# Mutating a nanobody against a winged helix-turn-helix regulator

A lysine stands out on this site, offering both a positive charge and a long, greasy stem beside a patch of isoleucine, valine and alanine. It belongs to a winged helix-turn-helix transcriptional regulator from *Sphingobacterium alkalisoli*, of which the sequence here may be just one domain. All structures and outcomes below are model predictions, not measurements.

Target: MALYLTRSKTSTIIKEGDKEGNSFSINQQAILKAITVNPRITLPELSAIVGINESNIQKNVKKLRDVGKISRVGPARGGYWKIID

Starting nanobody: QVQLQESGGGLVQPGGSLRLSCAASGTIADMLFIGWYRQAPGKERELVASIILPSDKIYAESVEGRFTISRDNVKNTLYLQMNSLKPEDTAMYYCRDGTHGSWGQGTQVTVSS

This is the structural model for those sequences.
């Protein structure tokens, strides 16, 4: 089904290329690792852990969502982040 | 409250190497996120390298392949080995424990061009 999403011949086009390269910034990598450890982590908690302000966290989370690397499951409160392989 | 103390900075020529140390008062093996940041004059502090539990290491693209983060849980110390140093690596380097939000006071690295 994709190395992540497309191994089984999906037609989805991922702007960052087809998962061959890891071009995520260090802040994005830190966010992904923090989500892996705690899928219910909040943006303020991400800000505290990664050590950048919440506005920058929001910008990086948006970029990760826009490229399809993470998605929000459930409501803003009580939901969780899912990492999309 | 965790106390962090950096050391090992200095003046070095381009292409040279330095090893930074960060002594911690808390148990470094228990810290979910511990890493090195740097701040050049007039710029924002940026994450350079980090260890994320259990043992994942991440690096800024600008330093990958040149810098190596490591820790010694017996000595309770975080390290940053910096090789192939460039003038743009000139900055104050800080150790940070993201679990408790603690910062060290910093150690200066200056790479003369």
């Amino acid at each position: 089904m994709a190395l992540y999403l497309t191994r089984s011949k999906t037609s989805t086009i991922i702007k960052e290329g087809d998962k061959e390269g890891n071009s995520f910034s260090i802040n994005q990598q830190a966010i992904l690792k923090a989500i892996t450890v705690n899928p219910r982590i909040t943006l303020p908690e991400l800000s505290a852990i990664v050590g950048i302000n919440e506005s920058n966290i929001q910008k990086n989370v948006k970029k990760l969502r826009d490229v399809g690397k993470i998605s929000r499951v459930g409501p803003a409160r009580g939901g969780y982040w899912k990492i999309i392989d | 409250q965790v106390q962090l103390q950096e050391s090992g900075g200095g003046l070095v020529q381009p292409g040279g190497s330095l090893r930074l140390s960060c002594a911690a008062s808390g148990t470094i093996a228990d810290m979910l996120f511990i890493g090195w940041y740097r701040q050049a004059p007039g710029k924002e502090r940026e994450l350079v390298a980090s260890i994320i539990l259990p043992s994942d290491k991440i690096y800024a693209e600008s330093v990958e392949g040149r810098f190596t983060i490591s820790r010694d849980n017996v000595k309770n110390t975080l390290y940053l080995q910096m090789n192939s140093l460039k003038p743009e690596d000139t900055a104050m380097y800080y150790c940070r424990d993201g679990t408790h939000g603690s910062w060290g006071q910093g150690t200066q690295v200056t790479v003369s061009s």

Numbering runs sequentially along each chain rather than following an antibody scheme.

In the starting model, the nanobody's Asp56 forms a salt bridge with target Lys33, with Ile52 alongside. Binder Leu47, Ile58 and Ala60 gather around target Ile26, while Leu32 and Phe33 in CDR1 cover nonpolar side chains. Binder Tyr37 and Arg96 hydrogen-bond to the target's backbone.

Each round mutates the working design, meaning the best so far, and is compared with it. Mutations always refer to the nanobody.

## Round 1: Phe33Thr/Gly98His

Phe33Thr/Gly98His is predicted to destabilize the complex severely. Phe33 had covered target Ala30, Ile49 and Val50, while Gly98 in CDR3 only grazed Ala48 and Ile49. The variant has no reliable placement, so its contacts are unknown. Threonine may cover too little, or histidine may crowd the loop.

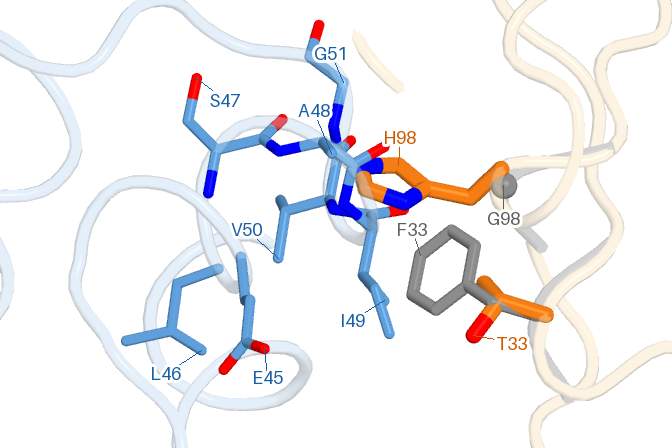
Phe33Thr/Gly98His overlaid on the earlier pose near target Ala48, Ile49 and Val50, with old side chains gray, new ones orange and target residues blue. The close-ups each come from a single predicted structure, whose polar contacts are dashed; the text follows the consensus of the predictions, so the two can differ.

## Round 2: Phe33Leu/Ile58Trp

With Phe33Leu/Ile58Trp, computed binding goes down sharply, and the model cannot settle on a pose. Ile58 in CDR2 had fitted against target Ile26, Gln29 and Ala30. Tryptophan may be too bulky there, but the CDR1 ring is lost at the same time.

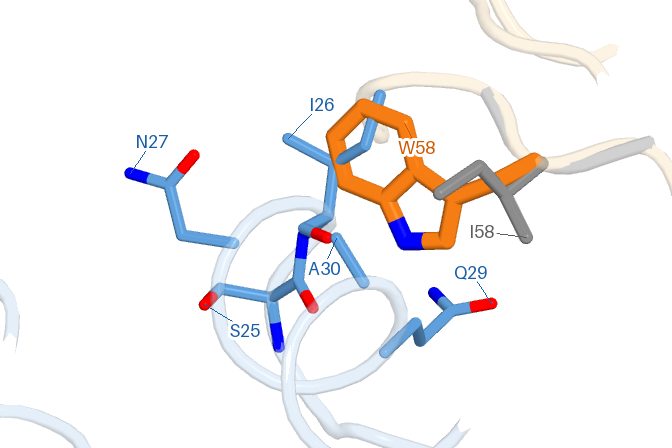
Ile58Trp laid onto the earlier pose beside target Ile26, Gln29 and Ala30.

## Round 3: Phe33Val/Arg96Asp

Phe33Val/Arg96Asp badly underperforms in silico, and its position on the target is uncertain. Arg96 in CDR3 had hydrogen-bonded to the backbone of target Ala48 and Ile49 and leaned on Gly51. Carbonyls exposed at a helix end welcome a positive donor, which aspartate is not. Valine also shortens the reach of position 33, so either could be responsible.

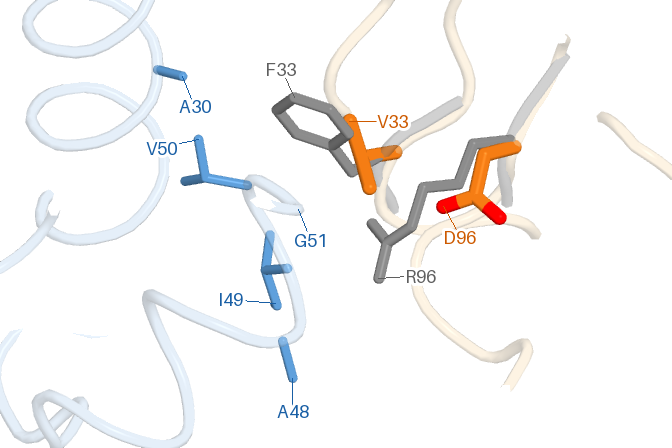
Phe33Val/Arg96Asp on the earlier pose, with target Ala30 and Ala48 through Gly51.

## Round 4: Asp30Ser

Asp30Ser leaves predicted binding essentially unchanged. Neither side chain at this CDR1 position keeps a steady hold on the target, which fits the flat result. Asp30 stays for now.

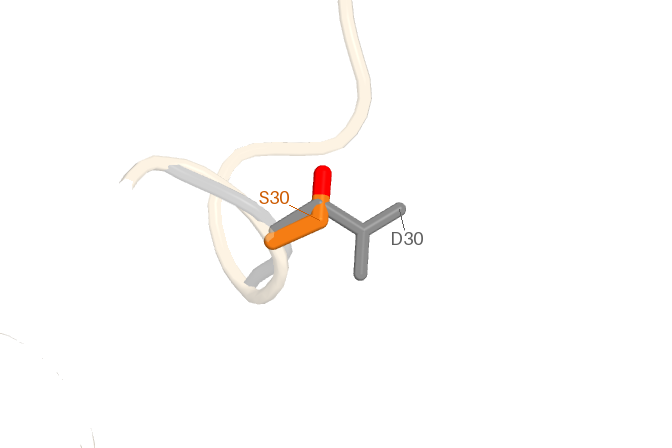
Asp30Ser, with the old binder laid onto the new pose and no target residue close enough to draw.

## Round 5: Phe33Val/Arg96Pro

Predicted binding is far weaker for Phe33Val/Arg96Pro, with no dependable pose. Proline cannot donate arginine's hydrogen bonds and may distort the base of CDR3. Valine again replaces the ring that covered target Ala30, Ile49 and Val50.

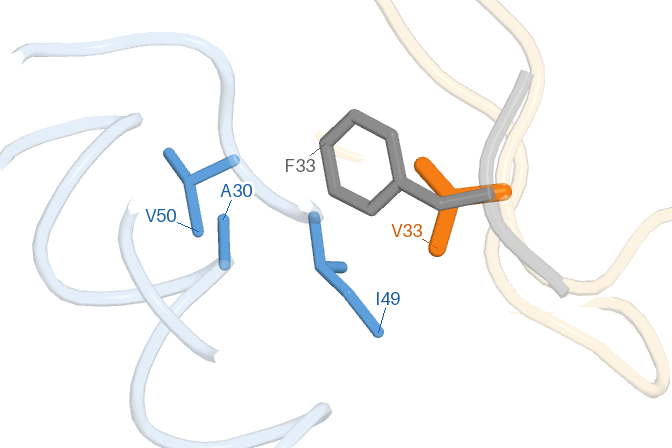
Phe33Val on the earlier pose, facing target Ala30, Ile49 and Val50.

## Round 6: Phe33Tyr/Leu53Phe

Phe33Tyr/Leu53Phe sends computed binding steeply down. Leu53 in CDR2 had only brushed target Val37, and position 33 keeps its ring while gaining a hydroxyl. Both side chains grow, but without a trustworthy pose neither can be singled out.

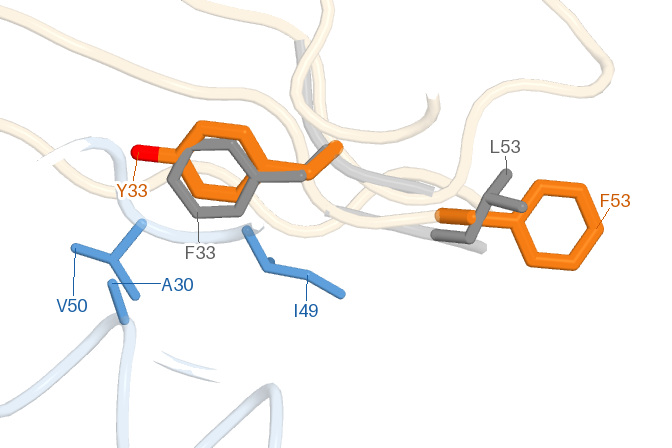
Phe33Tyr/Leu53Phe overlaid on the earlier pose, with target Ala30, Ile49 and Val50.

## Round 7: Phe33Val/Arg96Tyr

For Phe33Val/Arg96Tyr, predicted binding is greatly reduced and the pose is unresolved. Tyrosine can donate a hydrogen bond but lacks arginine's charge and flexible reach toward the target backbone. Since all the Arg96 variants so far carry Phe33Val, valine could account for their shared outcome.

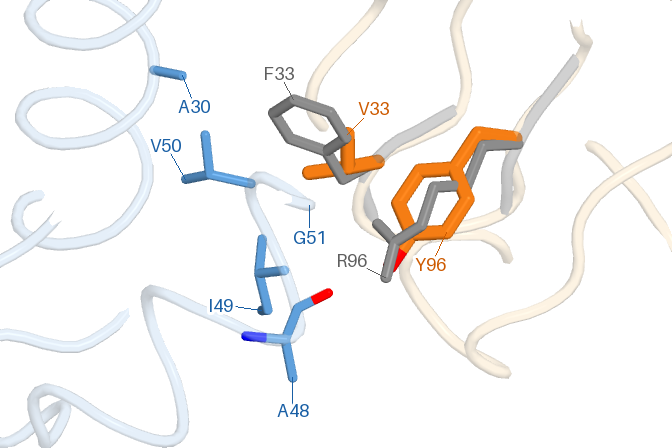
Phe33Val/Arg96Tyr on the earlier pose near target Ala30 and Ala48 through Gly51.

## Round 8: Ile58Met/Gly98Met

Ile58Met/Gly98Met underperforms by a wide margin in silico, with no convincing placement even though Phe33 and Arg96 remain. A flexible methionine may fit the target's Ile26 patch less snugly, or a side chain at position 98 may collide with target Ala48 and Ile49.

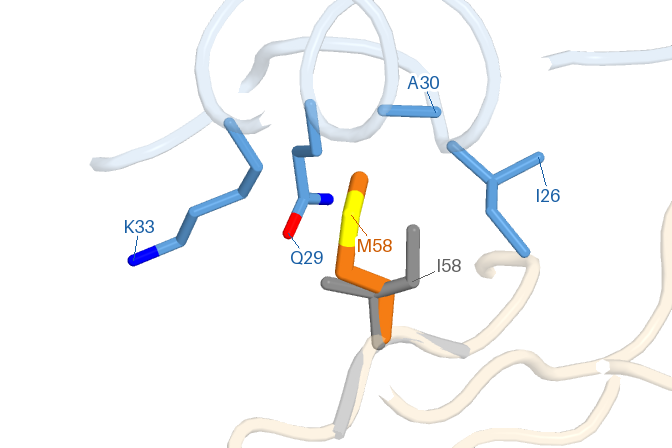
Ile58Met on the earlier pose, with target Ile26, Gln29, Ala30 and Lys33.

## Round 9: Phe33Tyr

Phe33Tyr alone is predicted to destabilize the complex greatly. A single added hydroxyl leaves the model unable to place the nanobody with confidence. Target Ala30, Ile49 and Val50 probably offer it neither room nor a good hydrogen-bond partner. This mutation could by itself explain round 6.

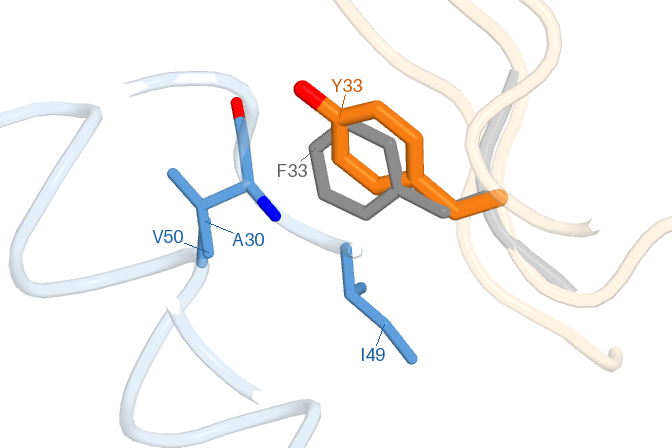
Phe33Tyr laid onto the earlier pose against target Ala30, Ile49 and Val50.

## Round 10: Asp30Ser/Ile52Val

Asp30Ser/Ile52Val outperforms the starting nanobody in silico and becomes the working design. Ser30 still has no steady contact, and Val52 in CDR2 rests against target Lys33 as isoleucine did. Asp30Ser alone was neutral, which points to the valine or to the combination. The contacts themselves don't explain the gain.

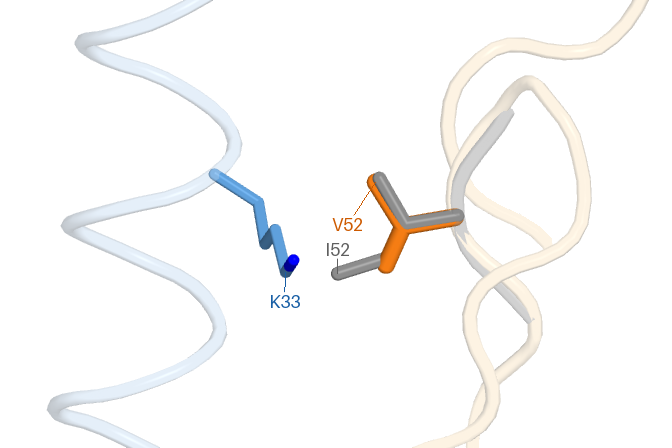
Ile52Val beside target Lys33, with the old binder laid onto the new pose.

## Round 11: Phe33Leu

Predicted binding is weaker with Phe33Leu, so it is not kept. Leucine holds on to target Ile49 but gives up Ala30 and Val50. Binder Leu32 newly reaches Ile49, apparently without making up for the lost nonpolar coverage.

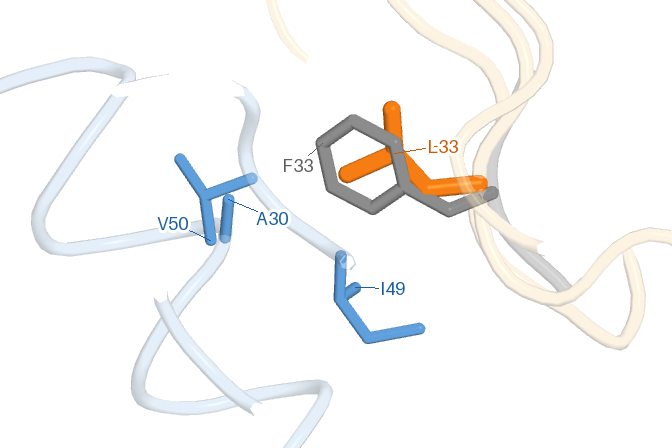
Phe33Leu with target Ala30, Ile49 and Val50.

## Round 12: Leu32Phe

Computed binding goes up with Leu32Phe, which joins the working design. Leucine had touched target Val37, whereas the ring spreads across Ala34, Val37 and Ile49. Burying more of this hydrophobic surface is the likely benefit, and here the credit belongs to a single mutation.

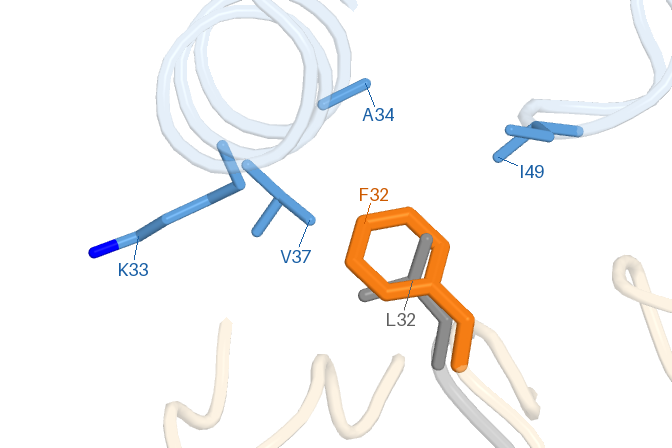
Leu32Phe among target Lys33, Ala34, Val37 and Ile49.

## Round 13: Phe33Leu/Ile58Leu

Phe33Leu/Ile58Leu is predicted to stabilize the complex, and both mutations carry forward. Leu33 again keeps only target Ile49, while Leu58 meets Ile26, Gln29 and Ala30 just as isoleucine did, so the contacts show no obvious gain.

Why the difference from round 11? Phe32 now covers Ile49 and may make a neighboring ring unnecessary, or Leu58 may fit well enough to offset a loss at position 33. No variant separates these possibilities.

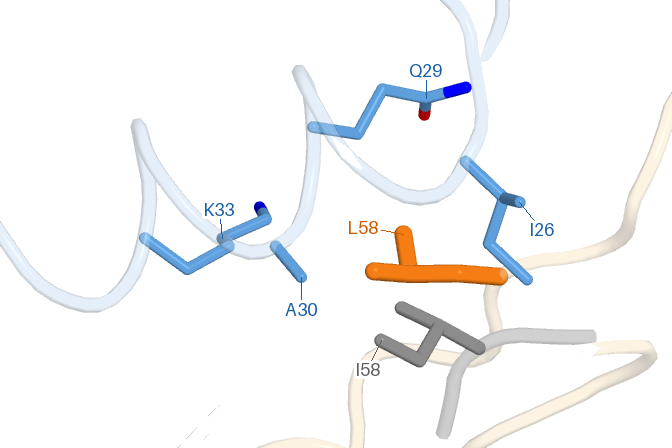
Ile58Leu beside target Ile26, Gln29, Ala30 and Lys33.

## Round 14: Ser50Ile/Leu58Pro

With Ser50Ile/Leu58Pro, predicted binding is reduced, and the pair is dropped. Ser50 in CDR2 had only skimmed target Ile26, whereas isoleucine sits against Ile26 and Ala30. Pro58 keeps Ile26 and Gln29 but loses Ala30, and binder Asp56 no longer nestles against target Lys33. Proline may distort the strand, or isoleucine may nudge CDR2 aside.

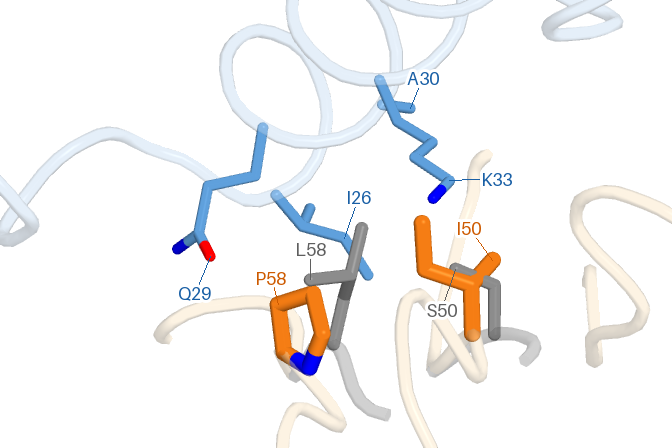
Ser50Ile/Leu58Pro with target Ile26, Gln29, Ala30 and Lys33.

## Round 15: Tyr59Phe/Gly98Gln

Tyr59Phe/Gly98Gln makes computed binding plunge and leaves the pose in doubt. Both original residues were peripheral, Tyr59 in CDR2 near target Ile26 and Gly98 near Ala48 and Ile49. Every replacement of Gly98 has fared badly, suggesting tight space or a backbone shape that needs glycine, although each came with another mutation.

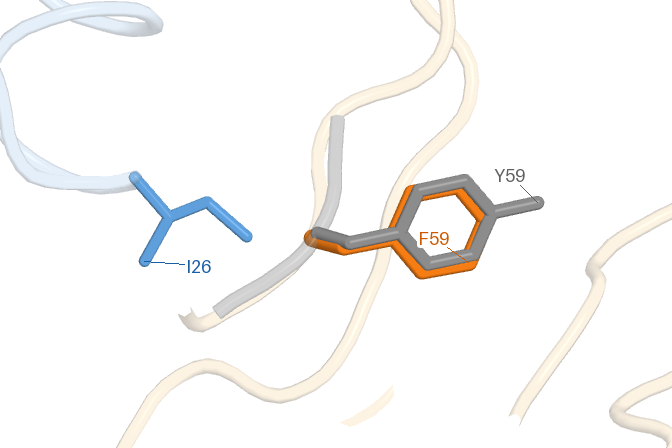
Tyr59Phe on the earlier pose near target Ile26.

## Round 16: Leu33Tyr/Arg96Tyr

Predicted binding is much weaker for Leu33Tyr/Arg96Tyr, and no credible pose emerges. The pair removes both leucine's contact with target Ile49 and arginine's backbone hydrogen bonds. Tyrosine at position 33 was already harmful alone, so the cost of losing Arg96 remains unknown.

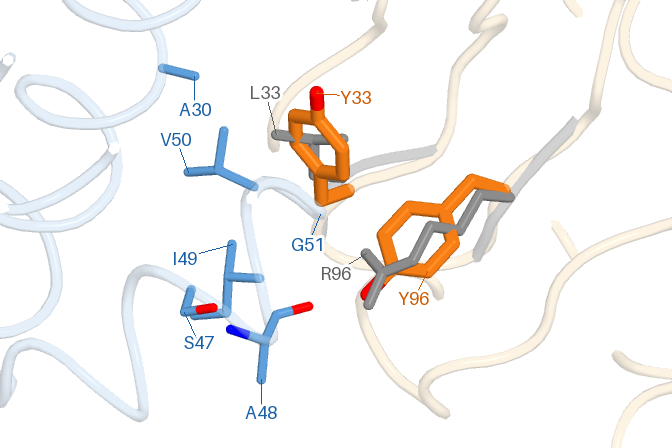
Leu33Tyr/Arg96Tyr on the earlier pose, with target Ala30 and Ser47 through Gly51.

## The resulting design

The overall best is the round 13 design, Asp30Ser/Leu32Phe/Phe33Leu/Ile52Val/Ile58Leu. Its interface is modelled with confidence, and its predicted binding is far stronger than that of the starting nanobody.

Final nanobody: QVQLQESGGGLVQPGGSLRLSCAASGTIASMFLIGWYRQAPGKERELVASIVLPSDKLYAESVEGRFTISRDNVKNTLYLQMNSLKPEDTAMYYCRDGTHGSWGQGTQVTVSS

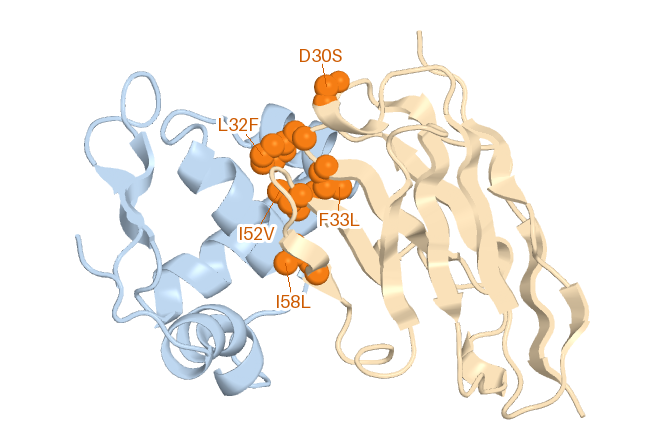
The whole final complex, with the target pale blue, the binder pale orange and side chains that differ from the start as orange spheres.

## What this target wants

The predictions favor hydrophobic side chains of well-matched size. Binder position 32 does well with phenylalanine spanning target Lys33, Ala34, Val37 and Ile49. Position 33 needs a nonpolar residue against Ile49: phenylalanine, or leucine in the company of Phe32 and Leu58. Binder Leu47 and a leucine or isoleucine at position 58 cover target Ile26.

Around this core, the favored design pairs target Lys33 with a compact Val52 and an acidic Asp56. Binder Arg96 and framework Tyr37 hydrogen-bond to the target backbone from Ala48 to Val50, and framework Glu44 bonds to target Asn56. These polar contacts look worth keeping, though none was tested alone.

The predictions argue most clearly against tyrosine at binder position 33. With less certainty, because the mutations came in pairs, they also disfavor valine or threonine there, tryptophan, methionine or proline at position 58, and any replacement of Arg96 or Gly98.